# A nanobody against a ferritin-like diiron protein

The starting design is a 115-residue nanobody that rests all three CDR loops against a mostly helical face of its target, a bacterial ferritin-like diiron domain-containing protein. The structures and the effects on binding are all computed, and none has been tested experimentally.

Target: MDNTKVLACLNNILKLELAGVVRYTHYALMVQGPYRLSVVSWLREQAKESLTHAEAVGEHITSLGEHPTLKIGELLETHKHSTEDILNECLDHERSAIEAYYKLLKNIEGESIMLEEFSRTMIATEEMHEAELKKMLKDNF

Starting design: QLQLVESGGGLVQAGGSMRLSCAASRNIVAYDMGWHRQAPGKQRELVAKIFDDDTEYADSVKGRFTISRDNTKNTVYLQMNSLKVEDTAVYYCAAYTYSEGETYWGQGTQVTVSS

In silico complex, binder last:
């Protein structure tokens, strides 16, 4: 196992998950319109899950005896505030998370059963979030 | 699917500078991004790669070329300084995926360095 590459993958995921806390919290404040309450509820749940995921990734970093990054991933101030724009930005973020967890999996496959199981579990979770967003975006806005 | 479009190529004198741009059809934060080149009669080779907070360069361009990205514009750049005739090639933008198991390629842009 290349611990340098694995640590880089884990820290990148940590940055993305922490950015998710901030981004989803912000999006929940910006949503307006007739379905605001249900969309805000989902967005706030995603912010909480993102924090939980950040903590889990951070624990893996410290279990390797390494220092977790204090950096936060890119927040992307687009000034686009329609519900459709917000949901598309969420979709991009979920896709980034999926890609980052796949990158981790590819660097640890066959070398760490614990990190493989973690990676696959997170991929499944994030792909379900992506699927939910795609369903929400199927409707015309 | 992700589409990549290169621009900024052309003719330049040796010792000159040129900046290539690669516009992506969607957000590129998730991807490791890179530039490759293919000189006449040669195989395509990696020039520069940008991933996370890090960069990687071919030895032949180290210190002369700089890869960068602007995720708000979904764009990757290659700043090429101190150009040499040997840098003449078609330059391709690449996005590497792990979830899909494939690399996305642009159409390429010609860079010609004259002596």
């Amino acid at each position: 196992m290349d611990n340098t590459k694995v640590l880089a993958c884990l820290n990148n995921i940590l940055k993305l998950e922490l950015a998710g806390v901030v981004r989803y919290t912000h999006y929940a404040l910006m949503v307006q319109g007739p379905y605001r309450l249900s969309v805000v509820s989902w967005l706030r749940e995603q912010a909480k899950e993102s924090l939980t995921h950040a903590e889990a990734v951070g624990e893996h970093i410290t279990s390797l005896g390494e220092h977790p990054t204090l950096k936060i991933g890119e927040l992307l101030e687009t000034h686009k505030h329609s519900t459709e724009d917000i949901l598309n930005e969420c979709l991009d973020h979920e896709r980034s998370a999926i890609e980052a967890y796949y990158k981790l999996l590819k660097n640890i496959e066959g070398e760490s059963i614990m990190l493989e199981e973690f990676s696959r579990t997170m991929i499944a979770t994030e792909e379900m979030h992506e699927a939910e967003l795609k369903k929400m975006l199927k409707d015309n806005f | 699917q992700l589409q990549l479009v290169e621009s900024g190529g052309g003719l330049v004198q040796a010792g000159g500078s040129m900046r290539l741009s690669c516009a992506a059809s969607r957000n590129i934060v998730a991807y490791d991004m890179g530039w490759h080149r293919q000189a006449p009669g040669k195989q395509r080779e990696l020039v520069a790669k940008i991933f996370d907070d890090d960069t990687e360069y071919a030895d032949s361009v180290k210190g002369r070329f700089t890869i960068s990205r602007d995720n708000t514009k979904n764009t990757v750049y290659l700043q090429m300084n101190s150009l040499k005739v040997e840098d003449t090639a078609v330059y391709y933008c690449a996005a590497y995926t792990y979830s899909e198991g494939e690399t996305y390629w642009g159409q390429g842009t010609q860079v010609t360095v004259s002596s």

Numbering is sequential along each chain, without an antibody scheme. In CDR1, Asn27 lies against target Asp92, Ala30 covers target Ser96 and Glu99, and Asp32 pairs with target Lys103. In CDR2, Asp52 and Asp53 form salt bridges to target Lys103 and Lys15, respectively. In CDR3, Tyr98 and Ser99 make backbone hydrogen bonds with target Glu99 and lean on target Tyr102.

## The helical face around target Ser96 and Asn12

In trial 1, alanine 30 to glycine with threonine 97 to serine is predicted to strengthen binding. Binder Ser97 hydrogen-bonds to target Glu99, which threonine only grazed. Glycine gives up most of alanine's contact, but binder Asn27 and Val29 gain hydrogen bonds to target Ser96, suggesting that less bulk lets CDR1 settle closer. This design becomes the incumbent, the best so far and the base for further substitutions.

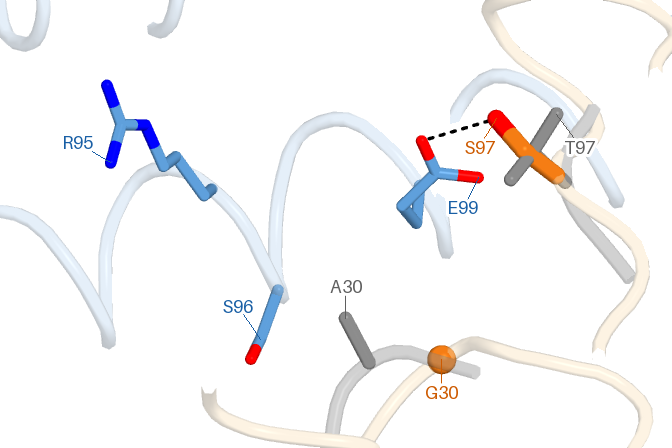
Alanine 30 to glycine and threonine 97 to serine, with old side chains gray, new ones orange, and target Arg95, Ser96 and Glu99 blue. These views use one predicted model apiece and draw its polar contacts as dashes; a bond that most other predictions lack is treated as absent in the text.

Once trial 2 introduces valine 29 to threonine, aspartate 52 to phenylalanine and tyrosine 96 to tryptophan, the nanobody becomes a tighter predicted binder. Binder Asp52, by now paired with target Lys15, gives way to a ring lying across target Asn12, Leu16 and Ala100, plausibly a better match for this partly nonpolar patch. Binder Thr29 still touches target Ser96, although the backbone hydrogen bond passes to binder Gly30. The tryptophan makes no steady contact. All three substitutions carry forward, their contributions unresolved.

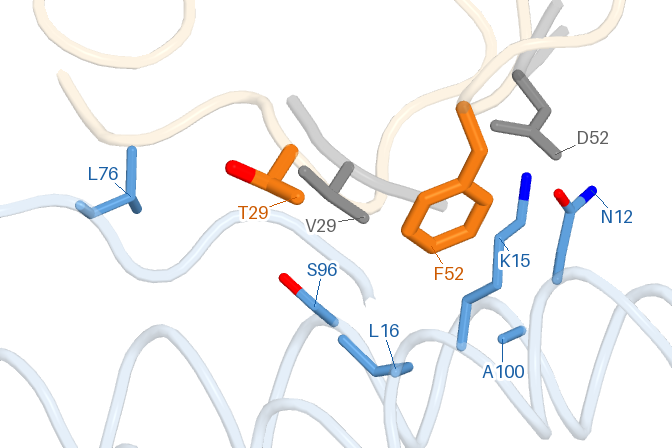
Aspartate 52 to phenylalanine and valine 29 to threonine, with target Asn12, Lys15, Leu16, Ser96 and Ala100.

With glycine 30 to tyrosine, phenylalanine 51 to glutamine and tyrosine 98 to glutamine, trial 3 is expected to rank far below the incumbent. Binder Tyr30 reaches target Asp92 and Arg95 but loses the backbone bond to target Ser96, and neither glutamine lies against target Lys103 as the rings did. The added contact apparently cannot repay these losses.

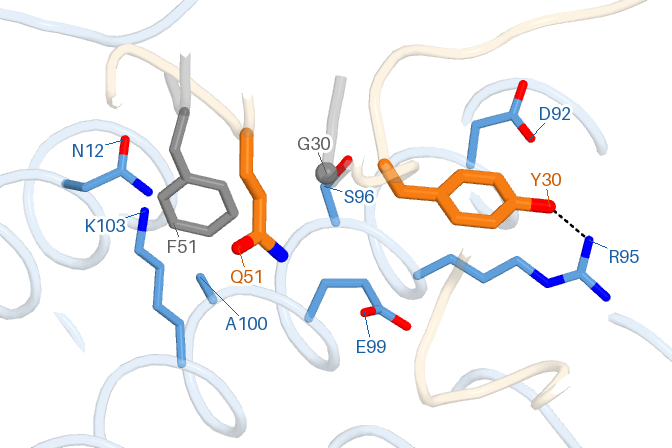
Glycine 30 to tyrosine and phenylalanine 51 to glutamine, with target Asp92, Arg95, Ser96, Glu99 and Lys103.

The trial 4 variant, asparagine 27 to lysine, phenylalanine 52 to glutamate and serine 97 to lysine, is modelled to perform far worse than the incumbent. Binder Lys27 gains a salt bridge to target Asp92, but Glu52 brings a carboxylate against target Leu16 and near the like charge of target Glu74. Despite its complementary charge, binder Lys97 merely rests on target Glu99, without serine's hydrogen bond.

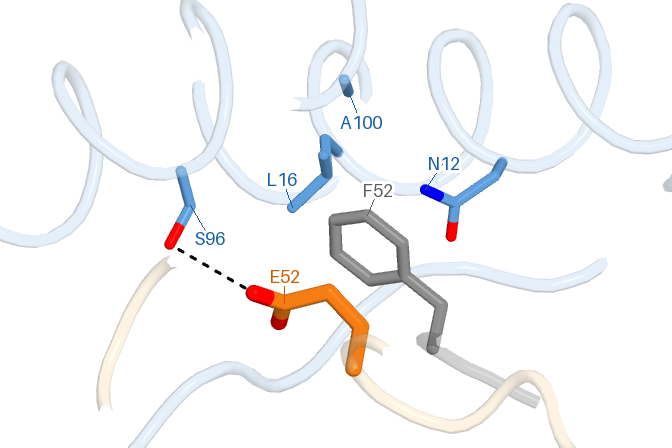
Phenylalanine 52 to glutamate, with target Asn12, Leu16, Ser96 and Ala100.

## Target Glu99 and the surrounding charges

Trial 5, asparagine 27 to threonine and serine 97 to arginine: predicted binding deteriorates. Binder Thr27 draws back from target Asp92. Binder Arg97 touches target Glu99 without hydrogen-bonding to it and approaches target Arg95, where repulsion is likely.

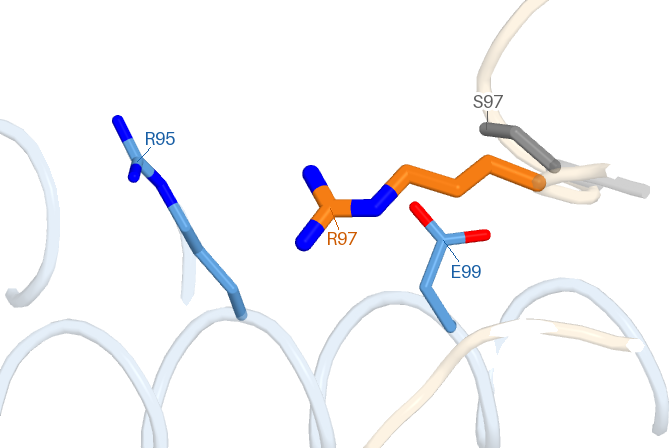
Serine 97 to arginine, with target Arg95 and Glu99.

Trial 6 makes aspartate 32 to isoleucine and serine 97 to asparagine; the nanobody is now expected to bind far less readily. In the incumbent, Asp32 only brushes target Lys103, while Ser97 bonds to target Glu99. The variant cannot be placed reliably, so there are no new contacts to explain the result.

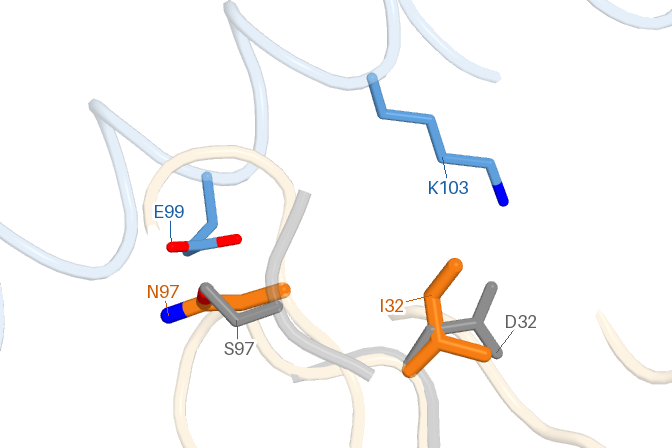
Serine 97 to asparagine and aspartate 32 to isoleucine, laid onto the incumbent's pose beside target Glu99 and Lys103.

In trial 7, asparagine 27 to arginine, phenylalanine 52 to tyrosine and tyrosine 98 to aspartate are predicted to weaken binding greatly. Binder Arg27 and Asp98 form salt bridges to target Asp92 and Lys106, respectively. However, the aspartate sits near the negative target Glu99 and forfeits the ring's contact with target Tyr102 and Lys103, while binder Tyr52 loses target Ala100. Ion pairs seem a poor exchange for aromatic packing here.

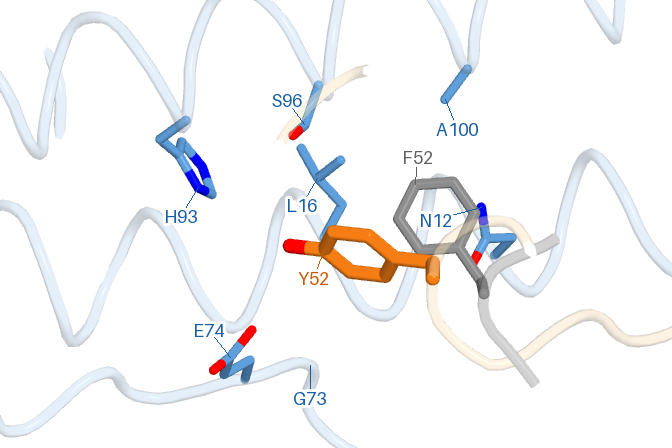
Phenylalanine 52 to tyrosine, with target Asn12, Leu16, Glu74 and Ala100.

Once trial 8 introduces glycine 30 to arginine, phenylalanine 52 to glutamine and tyrosine 98 to phenylalanine, the design becomes a much weaker predicted binder. Binder Phe98 keeps tyrosine's contacts, so suspicion falls on the other substitutions. Binder Gln52 only skims the patch phenylalanine covered. Binder Arg30 pairs with target Glu99 but crowds target Arg95 and loses the backbone bond to target Ser96, and binder Ser97 loses its hydrogen bond too.

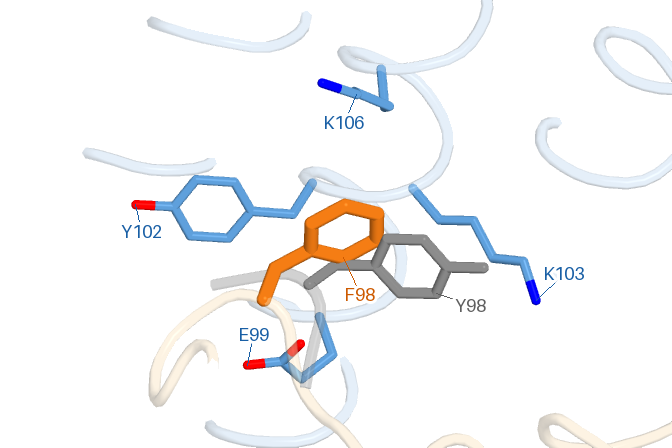
Tyrosine 98 to phenylalanine, with target Glu99, Tyr102, Lys103 and Lys106.

With threonine 29 to asparagine, aspartate 53 to glycine and tyrosine 98 to lysine, trial 9 ranks far below the incumbent in predicted binding. No trustworthy pose emerges. The substitutions remove both the partner of target Lys15 and the ring against target Tyr102 and Lys103, either of which could matter.

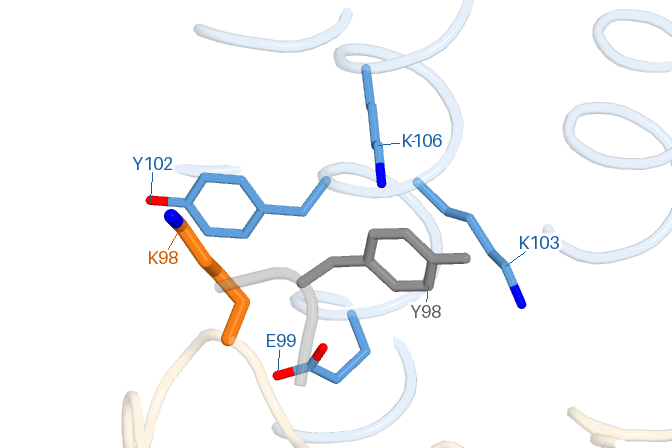
Tyrosine 98 to lysine, with target Glu99, Tyr102, Lys103 and Lys106.

The trial 10 variant, aspartate 54 to glycine, serine 97 to arginine and serine 99 to tryptophan, is computed to perform far worse than the incumbent. It removes side chains that hydrogen-bond to target Asn12 and Glu99. Its placement is uncertain, so crowding by the larger CDR3 residues remains a guess.

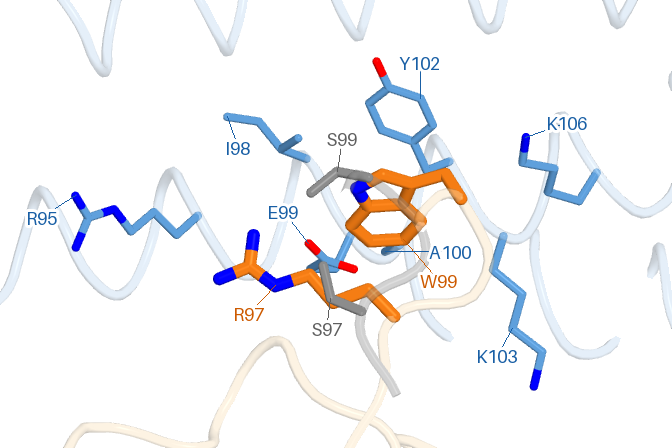
Serine 99 to tryptophan and serine 97 to arginine, laid onto the incumbent's pose near target Arg95, Glu99 and Tyr102.

## From target Lys103 across to Leu16

Trial 11, phenylalanine 51 to serine, serine 99 to alanine and glutamate 102 to lysine: predicted binding improves. Binder Ser51 hydrogen-bonds to target Lys103, where the ring simply lay against it. Binder Ala99 loses serine's side-chain bond to target Glu99 but keeps the backbone bond and the contact with target Tyr102, so that hydroxyl appears dispensable. Binder position 102 makes no steady contact before or after. Elsewhere, binder Tyr31 and Tyr98 pick up target Glu99 and Lys106, respectively, while binder Phe52 leaves target Ala100 and binder Asp54 loses its bond to target Asn12. All three substitutions enter the new incumbent.

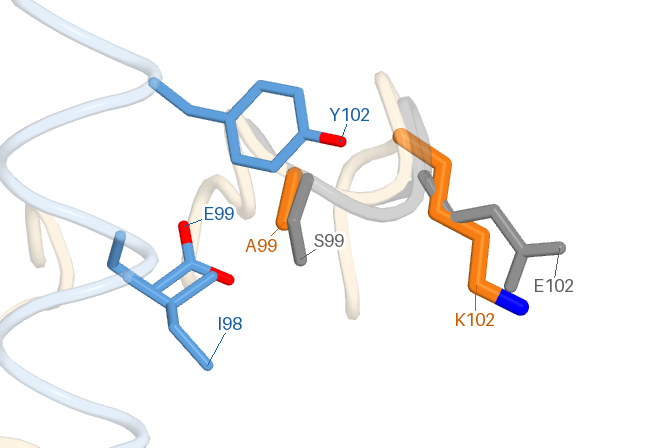
Serine 99 to alanine and glutamate 102 to lysine, with target Ile98, Glu99 and Tyr102.

Trial 12 makes aspartate 32 to glutamate, aspartate 54 to serine and serine 97 to arginine; the nanobody is now expected to bind much less readily. The incumbent's Asp32 forms a salt bridge to target Lys103 and its Ser97 bonds to target Glu99, whereas its Asp54 is peripheral. Disturbing those bonds may be the cost, but no dependable pose shows it.

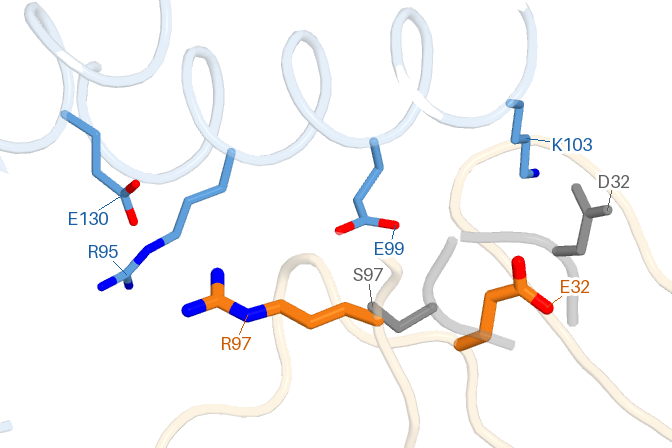
Serine 97 to arginine and aspartate 32 to glutamate, with target Arg95, Glu99 and Lys103.

In trial 13, aspartate 32 to tyrosine with serine 97 to threonine is predicted to weaken binding sharply. The pose is again unresolved. Tyrosine cannot supply aspartate's charge to target Lys103, and threonine made only glancing contact with target Glu99 in the starting design, so both may contribute.

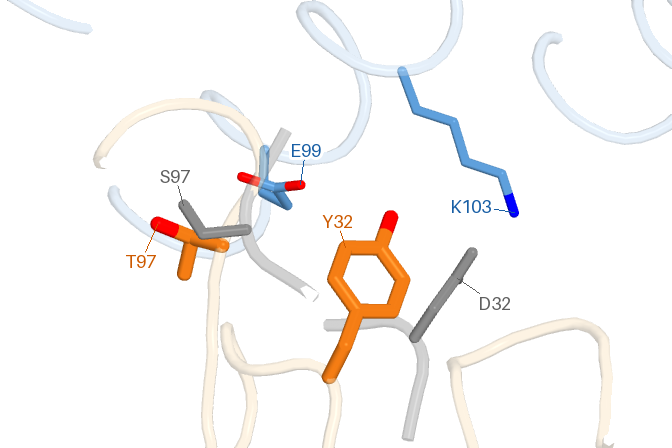
Aspartate 32 to tyrosine and serine 97 to threonine, with target Glu99 and Lys103.

Once trial 14 introduces aspartate 32 to glutamate, serine 51 to histidine and serine 97 to arginine, the design becomes a weaker predicted binder. Binder Glu32 keeps the charge yet loses target Lys103, suggesting that length matters. Binder His51 touches that lysine without a hydrogen bond, although binder Asp54 now pairs with it. Binder Arg97 again trades the bond to target Glu99 for proximity to target Arg95.

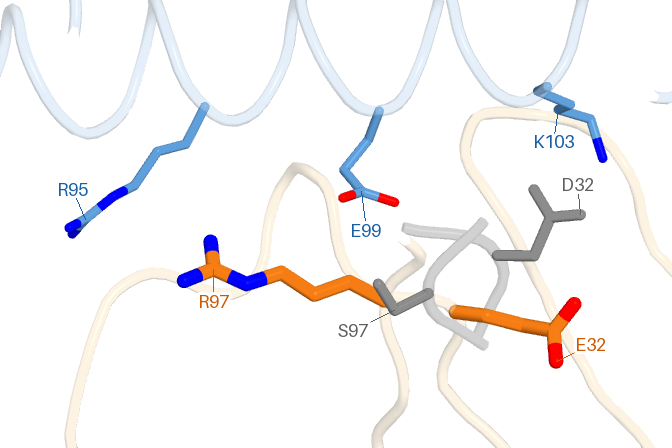
Serine 97 to arginine and aspartate 32 to glutamate, beside target Arg95, Glu99 and Lys103.

With asparagine 27 to threonine, phenylalanine 52 to leucine and aspartate 54 to alanine, trial 15 is expected to rank far below the incumbent. Binder Thr27 loses asparagine's hydrogen bond to target Ser96, and the alanine gives up only a faint contact. Binder Leu52 keeps target Asn12 but exchanges target Leu16 for Ala8, hinting that hydrophobicity alone is insufficient. Binder Ser51 also loses its bond to target Lys103.

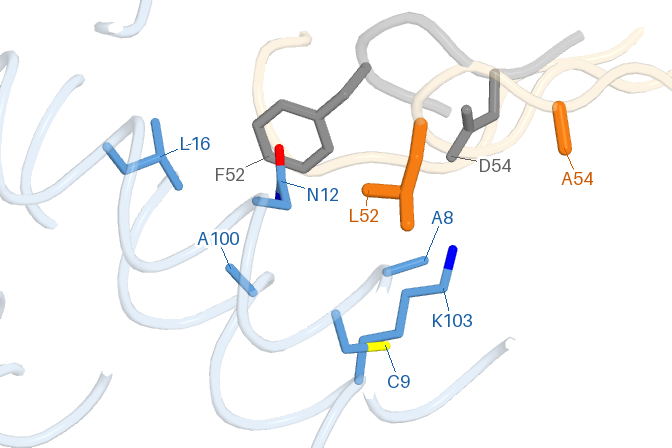
Phenylalanine 52 to leucine and aspartate 54 to alanine, with target Ala8, Asn12, Leu16 and Lys103.

## The interface as a whole

The best design comes from trial 11 and retains the substitutions of trials 1 and 2. It is predicted to bind far better than the start, with a confidently modelled interface.

Final design: QLQLVESGGGLVQAGGSMRLSCAASRNITGYDMGWHRQAPGKQRELVAKISFDDTEYADSVKGRFTISRDNTKNTVYLQMNSLKVEDTAVYYCAAWSYAEGKTYWGQGTQVTVSS

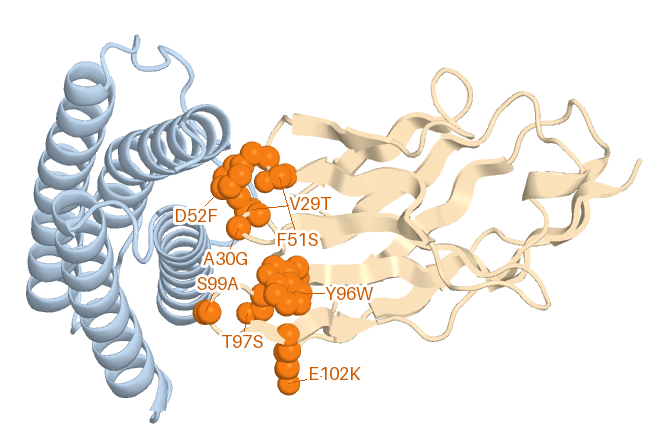
The final complex, with the target pale blue, the binder pale orange and side chains that differ from the start as orange spheres.

Because substitutions always come in groups, preferences at single positions are inferences. The predictions favor small binder residues against the central helix: Gly30 for a backbone bond to target Ser96, Ser97 for a hydrogen bond to target Glu99, and Ser51 for one to target Lys103. At binder position 99, alanine suffices to keep the backbone bond.

Around these they favor aromatic rings, with binder Phe52 on target Asn12 and Leu16, and binder Tyr98 across target Tyr102, Lys103 and Lys106. The binder's short acids, Asp32 and Asp53, pair with target Lys103 and Lys15, and its Asn27 bonds to target Ser96.

The predictions disfavor designs that add bulk at binder positions 30 or 97, bring arginine near target Arg95, replace binder Asp32 or Phe52, or strip the ring from binder position 98. New salt bridges rescue none of these designs.